# Mutational analysis of a nanobody against a TIGR03067 domain protein

The target is a TIGR03067 domain-containing protein from Thermodesulfobacteriota. The site spans several strands, an adjoining loop and a short helical segment.

Target sequence: MAAFMKPKRITLWAIMVFCLALMQMAADAAGAQPANFNVIAGKWARIDGNYTLRVEDVTSQGAANVHYFNPGEIHVAENQISTQEGRIKLFVKLQDKGYPGCTYNLLYYPGQDALAGVYYQAALGQTYNVVFVRK

Starting nanobody (VHH): QVQLVETGGGSVQAGDSLTLSCAASERISNFLFLGWYRQVPGKEREPVAALRVSNDRTNYADSVEGRFTISRDNAKNTMYLRMSSLKPEDTAVYYCAAFSLGRSSDFKSYWGQGTQVTVSS

Co-folded model of the target and the binder:
């Protein structure tokens, strides 16, 4: 049985592993910095139809002026920009007649510069996968 | 790794018809959307046609509405763009595209290499 009187060798090895873990944790913490919500500002067109989102005046707290068109303006009851599992998320709830309780829950995909997720059509109780591309 | 390959491009006269094909290396029934785009040199790529796979609902750019038709054949893993009443303004490189959104919102887009369509007056 090896003697337990060699803590320095174990301590040095543990320090090396611990330093690598700290570098990993520091990289993870740097990757967890507050998202720049302003990256989703602009105009967005849904792939399947004449639906557009306009996202303006984005704040660091995730507030924005969001407008939605089909193709005429549909009023937005509320919206919020946040993060979900490291991605920027845009929530939009619509208000006008024919749209009560309809919502978008969209994630931002930086590699494709796209907002993609789910449209909930409350009147039908149905959900649809949707994609918006930047105009 | 999904591959899309366009065929059927070429040179035609104004008023002619032409059908583009796009073969996919995977089942096209697994995508969310299929689409056709075009690009004139020096301009941005623009949408031409889109098809939602779940219900075959289609939509078109105003400039091609009534003249172009997007369709698919699941058995052949192929989408099509039938172009009729072609105009010189339809001259462009045409790209097919496919879009998927997996579980947990894993979005992917796939593009073909493009095929030239030239319409002479």
């Amino acid at each position: 049985m090896a003697a337990f009187m060699k803590p320095k060798r174990i301590t040095l090895w543990a320090i090396m592993v611990f330093c690598l873990a700290l570098m990993q944790m520091a990289a993870d913490a740097a990757g967890a910095q507050p998202a720049n919500f302003n990256v989703i500002a602009g105009k967005w067109a849904r792939i399947d139809g004449n639906y557009t989102l306009r996202v303006e005046d984005v704040t660091s707290q995730g507030a924005a002026n969001v407008h939605y068109f089909n193709p005429g303006e549909i009023h937005v009851a509320e919206n919020q920009i946040s993060t979900q599992e490291g991605r920027i998320k845009l929530f939009v709830k619509l208000q006008d007649k024919g749209y009560p309780g309809c919502t978008y829950n969209l994630l931002y995909y930086p590699g494709q510069d796209a907002l993609a997720g789910v449209y909930y059509q409350a009147a039908l109780g149905q959900t649809y996968n949707v994609v918006f591309v930047r105009k | 790794q999904v591959q899309l390959v366009e065929t059927g491009g070429g040179s035609v006269q104004a008023g002619d018809s032409l059908t583009l094909s796009c073969a996919a290396s995977e089942r096209i029934s697994n995508f969310l959307f299929l689409g056709w785009y075009r690009q004139v040199p020096g301009k941005e790529r623009e949408p031409v046609a889109a098809l939602r796979v779940s219900n075959d609902r289609t939509n078109y750019a105003d400039s091609v509405e009534g003249r172009f038709t997007i369709s698919r054949d699941n058995a052949k893993n192929t989408m099509y763009l039938r172009m009729s009443s072609l105009k010189p303004e339809d001259t462009a490189v045409y790209y097919c595209a496919a879009f998927s959104l997996g579980r947990s919102s894993d979005f992917k887009s796939y593009w073909g290499q493009g095929t030239q369509v030239t319409v002479s007056s």

Numbering is sequential along each chain. Initially, the binder's CDR1 and CDR2 meet the target loop Ile47–Gly49, while CDR3 covers target Tyr109, Gln112, Ala114, Ala116 and Val131. All structures and binding effects described here are computed rather than measured.

## 1. L32R, R52K and S104D

Binder Leu32 rests against target Asn129, and Ser104 has no stable contact. Binder Arg52 forms a salt bridge with target Asp48 and hydrogen-bonds to the Asn129 backbone, but lies near the like-charged Arg46.

The variant is predicted to bind much more weakly than the starting design. It has no reliable pose, so the cause is unresolved.

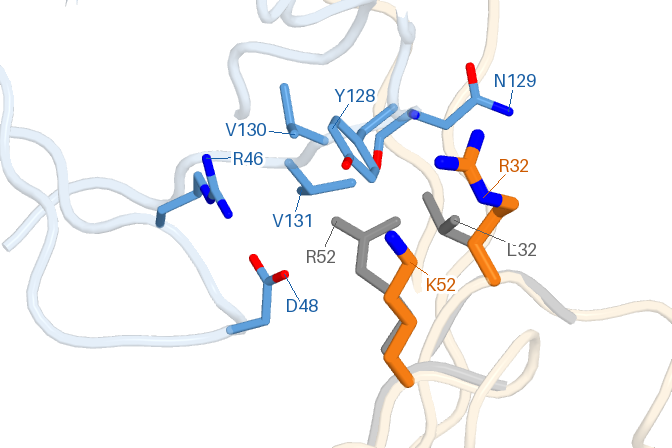
R52K and L32R are overlaid on the earlier pose, with old side chains gray, new ones orange and target residues, including Arg46, Asp48 and Asn129, blue. Throughout, dashed lines are the polar contacts of just the one model drawn; some don't hold up in repeat predictions, and the text doesn't count them.

## 2. F33I, R52T, N59H and F107H

Binder Phe33, Arg52 and Asn59 all contact target Asp48, with Phe33 also reaching Ile47 and Val131. In CDR3, Phe107 covers target Tyr109, Gln112, Ala114, Ala116 and Val131.

A large predicted loss follows, without a dependable model of the complex. Shrinking side chains on both sides of the interface may remove too much packing.

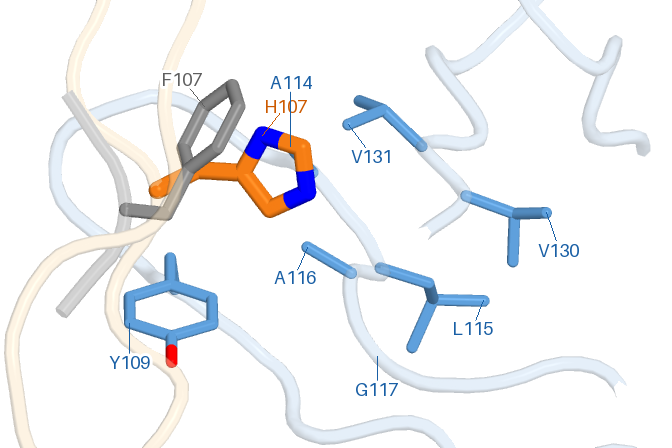
F107H is overlaid on the earlier pose near target Tyr109, Ala114, Ala116 and Val131.

## 3. A50R

Binder Ala50, in CDR2, sits against target Ile47. This single mutation is predicted to be very harmful. No convincing pose emerges, plausibly because a long, charged side chain fits poorly where a methyl group meets a hydrophobic neighbour.

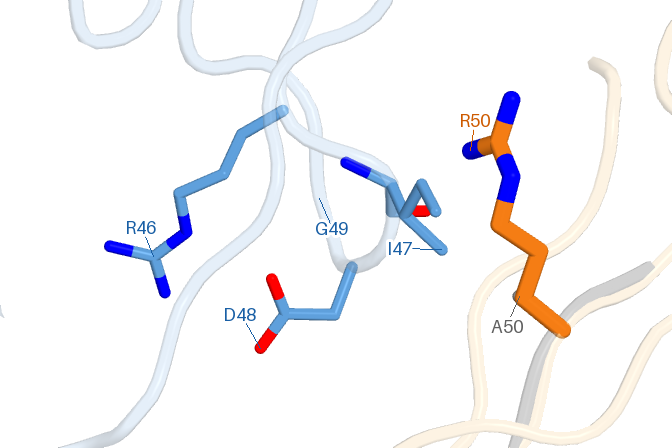
A50R is overlaid on the earlier pose beside target Arg46 through Gly49.

## 4. R52N, D106R, F107L and S109K

Binder Arg52 pairs with target Asp48, and Phe107 covers the patch around target Ala116. Binder Asp106 and Ser109 only graze target Tyr109 and Gln112, respectively.

Predicted binding is much weaker, and the pose is uncertain. Removal of the salt bridge, reduced packing and added positive charge in CDR3 could each contribute.

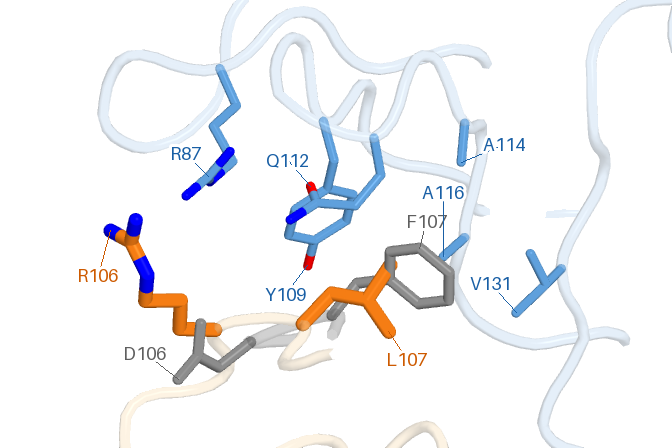
F107L and D106R appear with target Arg87, Tyr109, Gln112 and Ala116.

## 5. F33W

In CDR1, Phe33 lies against target Ile47, Asp48 and Val131. The mutation brings a large predicted loss and leaves no trustworthy pose. Since tryptophan is also aromatic, its bulkier double ring is the likely difficulty.

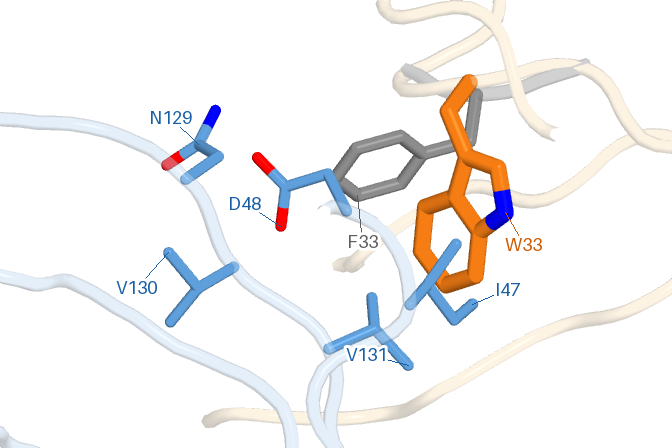
F33W is overlaid on the earlier pose near target Ile47, Asp48 and Val131.

## 6. F107I

Binder Phe107 spans the largely nonpolar patch between target Tyr109 and Val131. With isoleucine, the nanobody is predicted to bind much more weakly and cannot be placed reliably. A shorter, β-branched side chain probably cannot reproduce the ring's coverage. The starting design remains the best design so far.

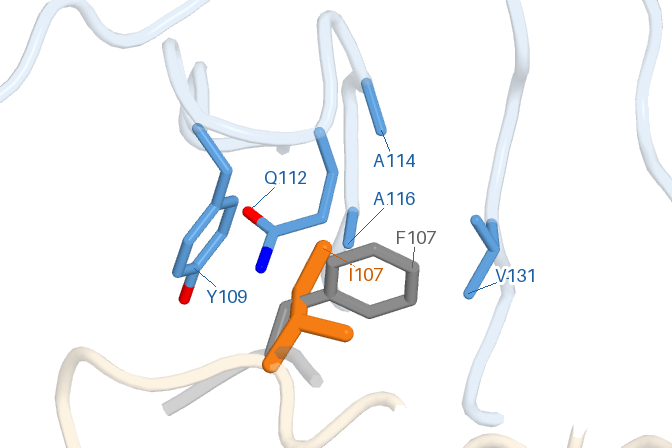
F107I is shown with target Tyr109, Gln112, Ala114, Ala116 and Val131.

## 7. R57F, G102L and S105V

Binder Arg57 in CDR2 and Gly102 in CDR3 have no persistent target contacts. Ser105, also in CDR3, makes a backbone hydrogen bond to target Tyr109.

This variant is predicted to bind more tightly and becomes the best design so far. Binder Phe57 meets target Asp48, while Val105 keeps the backbone bond and adds packing against target Leu107. Binder Ser104 gains a hydrogen bond to target Asn129. Leu102 makes no lasting contact, although replacing glycine may stiffen CDR3. This comparison cannot separate the three contributions.

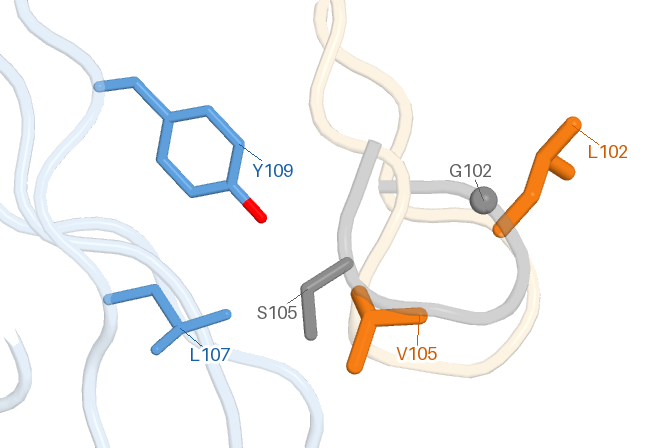
S105V and G102L appear with target Leu107 and Tyr109.

## 8. F57R

This reversion removes the binder phenylalanine lying against target Asp48. The result is a predicted gain, and the best design so far now carries only G102L and S105V.

Those two mutations therefore suffice together to improve on the start. Binder Arg57 again finds no stable partner, so the contacts do not explain its advantage.

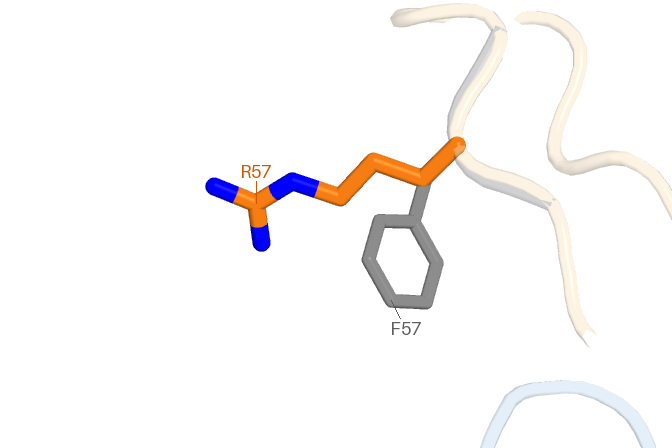
F57R is shown with the old binder overlaid on the new pose and no target residue close enough to draw.

## 9. F107L

Binder Phe107 still touches target Tyr109, Gln112, Ala114, Ala116 and Val131. Leucine is predicted to be very harmful in this background. It retains target Tyr109, Gln112 and Ala116 but loses Ala114 and Val131, suggesting that this pose depends on the ring's reach.

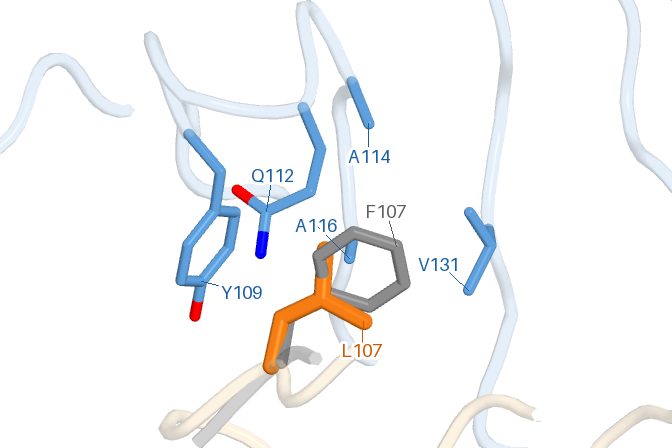
F107L appears with target Tyr109, Gln112, Ala114, Ala116 and Val131.

## 10. F99K, V105R and K108Y

In CDR3, Phe99 contacts target Ile47, Val105 makes its backbone bond to target Tyr109, and Lys108 brushes target Gln112.

The predicted loss is large, with no well-defined pose. Placing a charged lysine against hydrophobic target Ile47 is one possible cause, though the mutation is not tested alone.

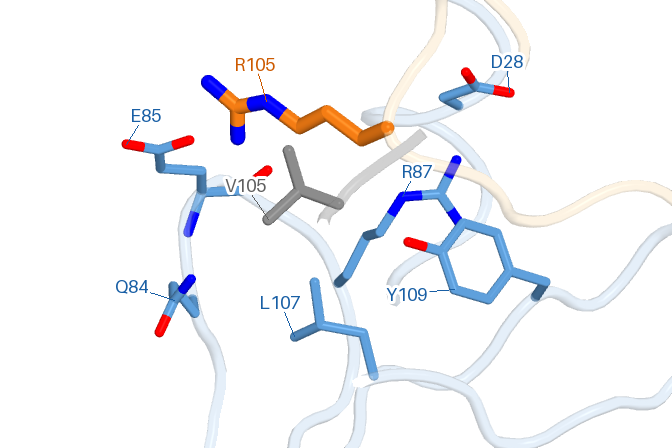
V105R is overlaid on the earlier pose near target Glu85, Arg87, Leu107 and Tyr109.

## 11. L102G, V105R and K108Y

Binder Leu102 has no regular partner, Val105 bonds through its backbone to target Tyr109, and Lys108 lightly touches target Gln112. The variant is predicted to bind much more weakly than the best design so far.

Binder Arg105 keeps the backbone bond, contacts target Leu107 and forms a salt bridge with target Glu85, while Gly102 and Tyr108 are unengaged. However, binder Leu101 loses target Ala116, and Ser104 loses its bond to target Asn129. A less well-seated CDR3 may outweigh the new charge pair.

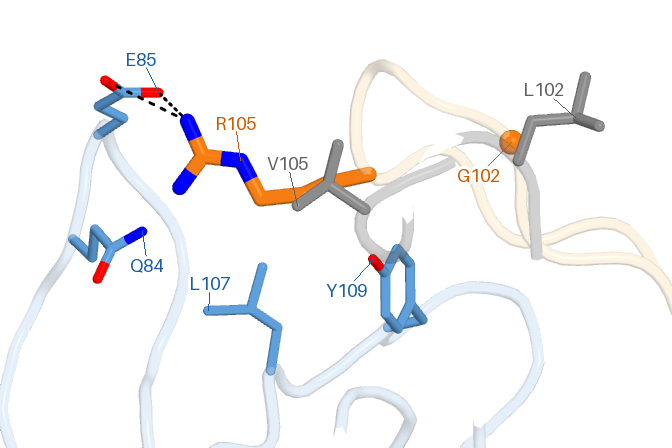
V105R and L102G are shown with target Gln84, Glu85, Leu107 and Tyr109.

## 12. L32Q, S100N, L102S and V105S

Binder Leu32 contacts target Asn129, and Val105 bonds to target Tyr109. Binder Ser100 and Leu102 lack consistent contacts.

Together, the mutations are predicted to be very harmful. Binder Gln32 and Ser102 only skim target Asn129, and Ser105 scarcely reaches target Tyr109. Although binder Phe33 gains target Asn129, Leu101 loses target Ala116 and Gly117, and Asn59 loses a hydrogen bond to the target Ile47 backbone. The polar replacements may loosen neighbouring packing.

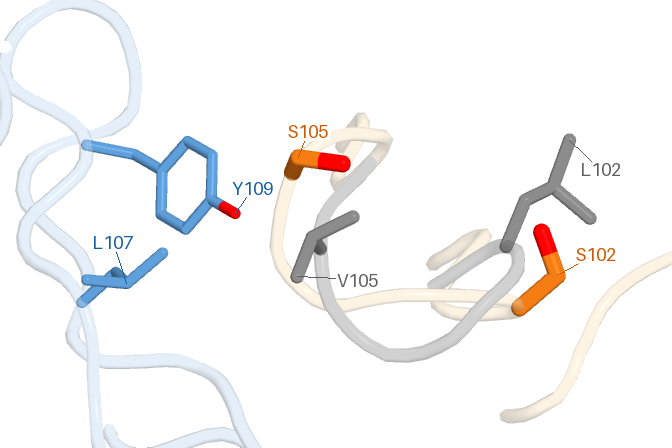
V105S and L102S appear with target Leu107 and Tyr109.

## 13. L101M, V105S, F107L and K108Y

Binder Leu101 lies across target Ala116, Gly117 and Asn129. Further along CDR3, Val105 bonds to target Tyr109, Phe107 covers the adjacent patch, and Lys108 grazes target Gln112.

Binding is predicted to be much weaker. The pose shifts, with binder Met101 missing target Gly117 and binder Leu107 missing target Ala114 and Val131. CDR1 also loses contacts with target Asn129 and Asp48. Framework Tyr37 gains a hydrogen bond to the target Gln112 backbone and framework Pro47 meets target Asp113, but these apparently do not compensate.

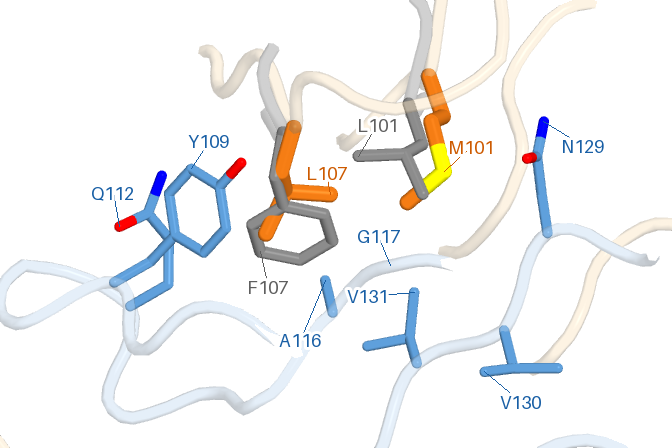
F107L and L101M are shown with target Tyr109, Gln112, Ala116, Gly117 and Asn129.

## 14. L32T, R52Y, N59R and F107T

Binder Leu32 touches target Asn129, Arg52 pairs with target Asp48, and Phe107 covers the patch around target Ala116. Binder Asn59 hydrogen-bonds to the backbone of target Ile47 and Gly49.

The outcome is a large predicted loss without a credible pose. Disturbing the polar contacts of CDR2 and the packing of CDR3 together may leave too little to anchor the binder.

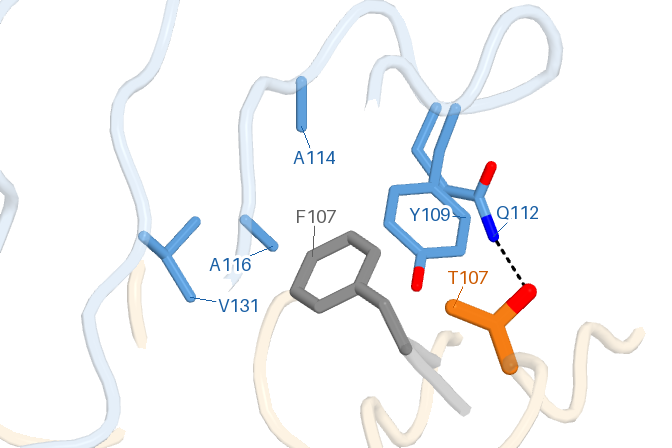
F107T appears with target Tyr109, Gln112, Ala114, Ala116 and Val131.

## 15. F33Y, R52K, R57F and F107L

Binder Phe33 contacts target Ile47, Asp48 and Val131, and Arg52 pairs with target Asp48 close to target Arg46. Binder Arg57 is unengaged, while Phe107 spans the patch from target Tyr109 to Val131.

The variant is predicted to bind more tightly, and all four mutations are kept. In a shifted pose, binder Tyr33 contacts target Ile47, Val131 and Val133. Lys52 lies against target Ile47 and Asp48, without the close approach to Arg46, and Phe57 covers target Asp48 through Asn50. Binder Leu107 touches target Tyr109 and Gln112, making a backbone hydrogen bond to the latter. Framework Tyr37 also engages target Gln112, and binder Leu32 moves from target Asn129 to Ile47.

F107L and Phe57 are each unfavourable alone in the preceding background, so their effects appear to depend on the accompanying mutations. Variant 13 suggests that a shift is insufficient by itself, and broader packing on the target loop may make the difference.

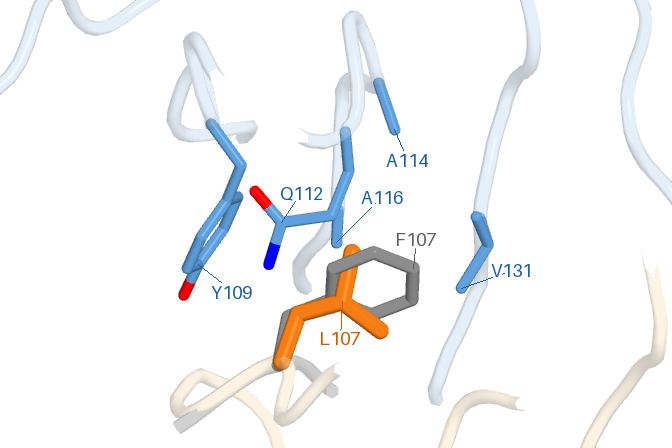
F107L is shown beside target Tyr109, Gln112, Ala114, Ala116 and Val131.

## Final design and target preferences

Variant 15 is the best overall and is predicted to bind much more tightly than the start. It carries F33Y, R52K, R57F, G102L, S105V and F107L.

Final sequence: QVQLVETGGGSVQAGDSLTLSCAASERISNFLYLGWYRQVPGKEREPVAALKVSNDFTNYADSVEGRFTISRDNAKNTMYLRMSSLKPEDTAVYYCAAFSLLRSVDLKSYWGQGTQVTVSS

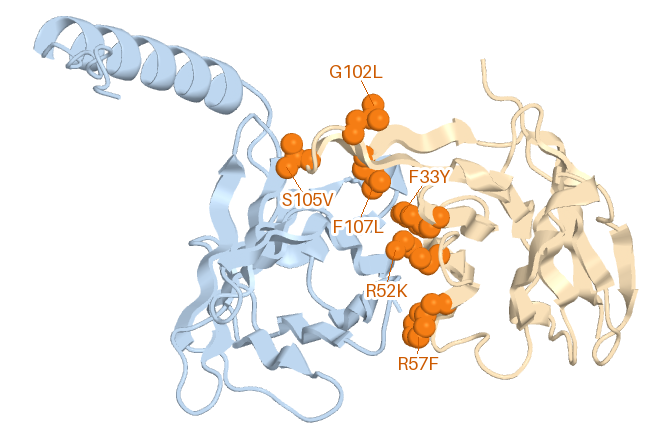
The final complex shows the target in pale blue and the binder in pale orange, with side chains that differ from the start as orange spheres.

The predictions favour nonpolar packing around target Ile47, Val131 and Val133, with a single aromatic ring at binder position 33 and a small residue at 50. In CDR3, they favour Leu102 with Val105, retaining Leu101 and the backbone bond to target Tyr109. Binder position 107 prefers phenylalanine in the original pose, and leucine is favoured only alongside Tyr33, Lys52 and Phe57.

In the final model, binder Tyr37, Phe99, Leu107, Ser109 and Trp111 surround target Gln112, and Asn59 bonds to the target Arg46 backbone. Acidic framework residues complete the interface, with Asp62 pairing with target Lys43 and Lys135, and Glu65 with Lys135, although no variant tests them.

The predictions disfavour tryptophan at binder position 33, arginine at 50, shrinking Phe107 in isolation, and combinations that replace the hydrophobic CDR3 residues with polar or charged ones.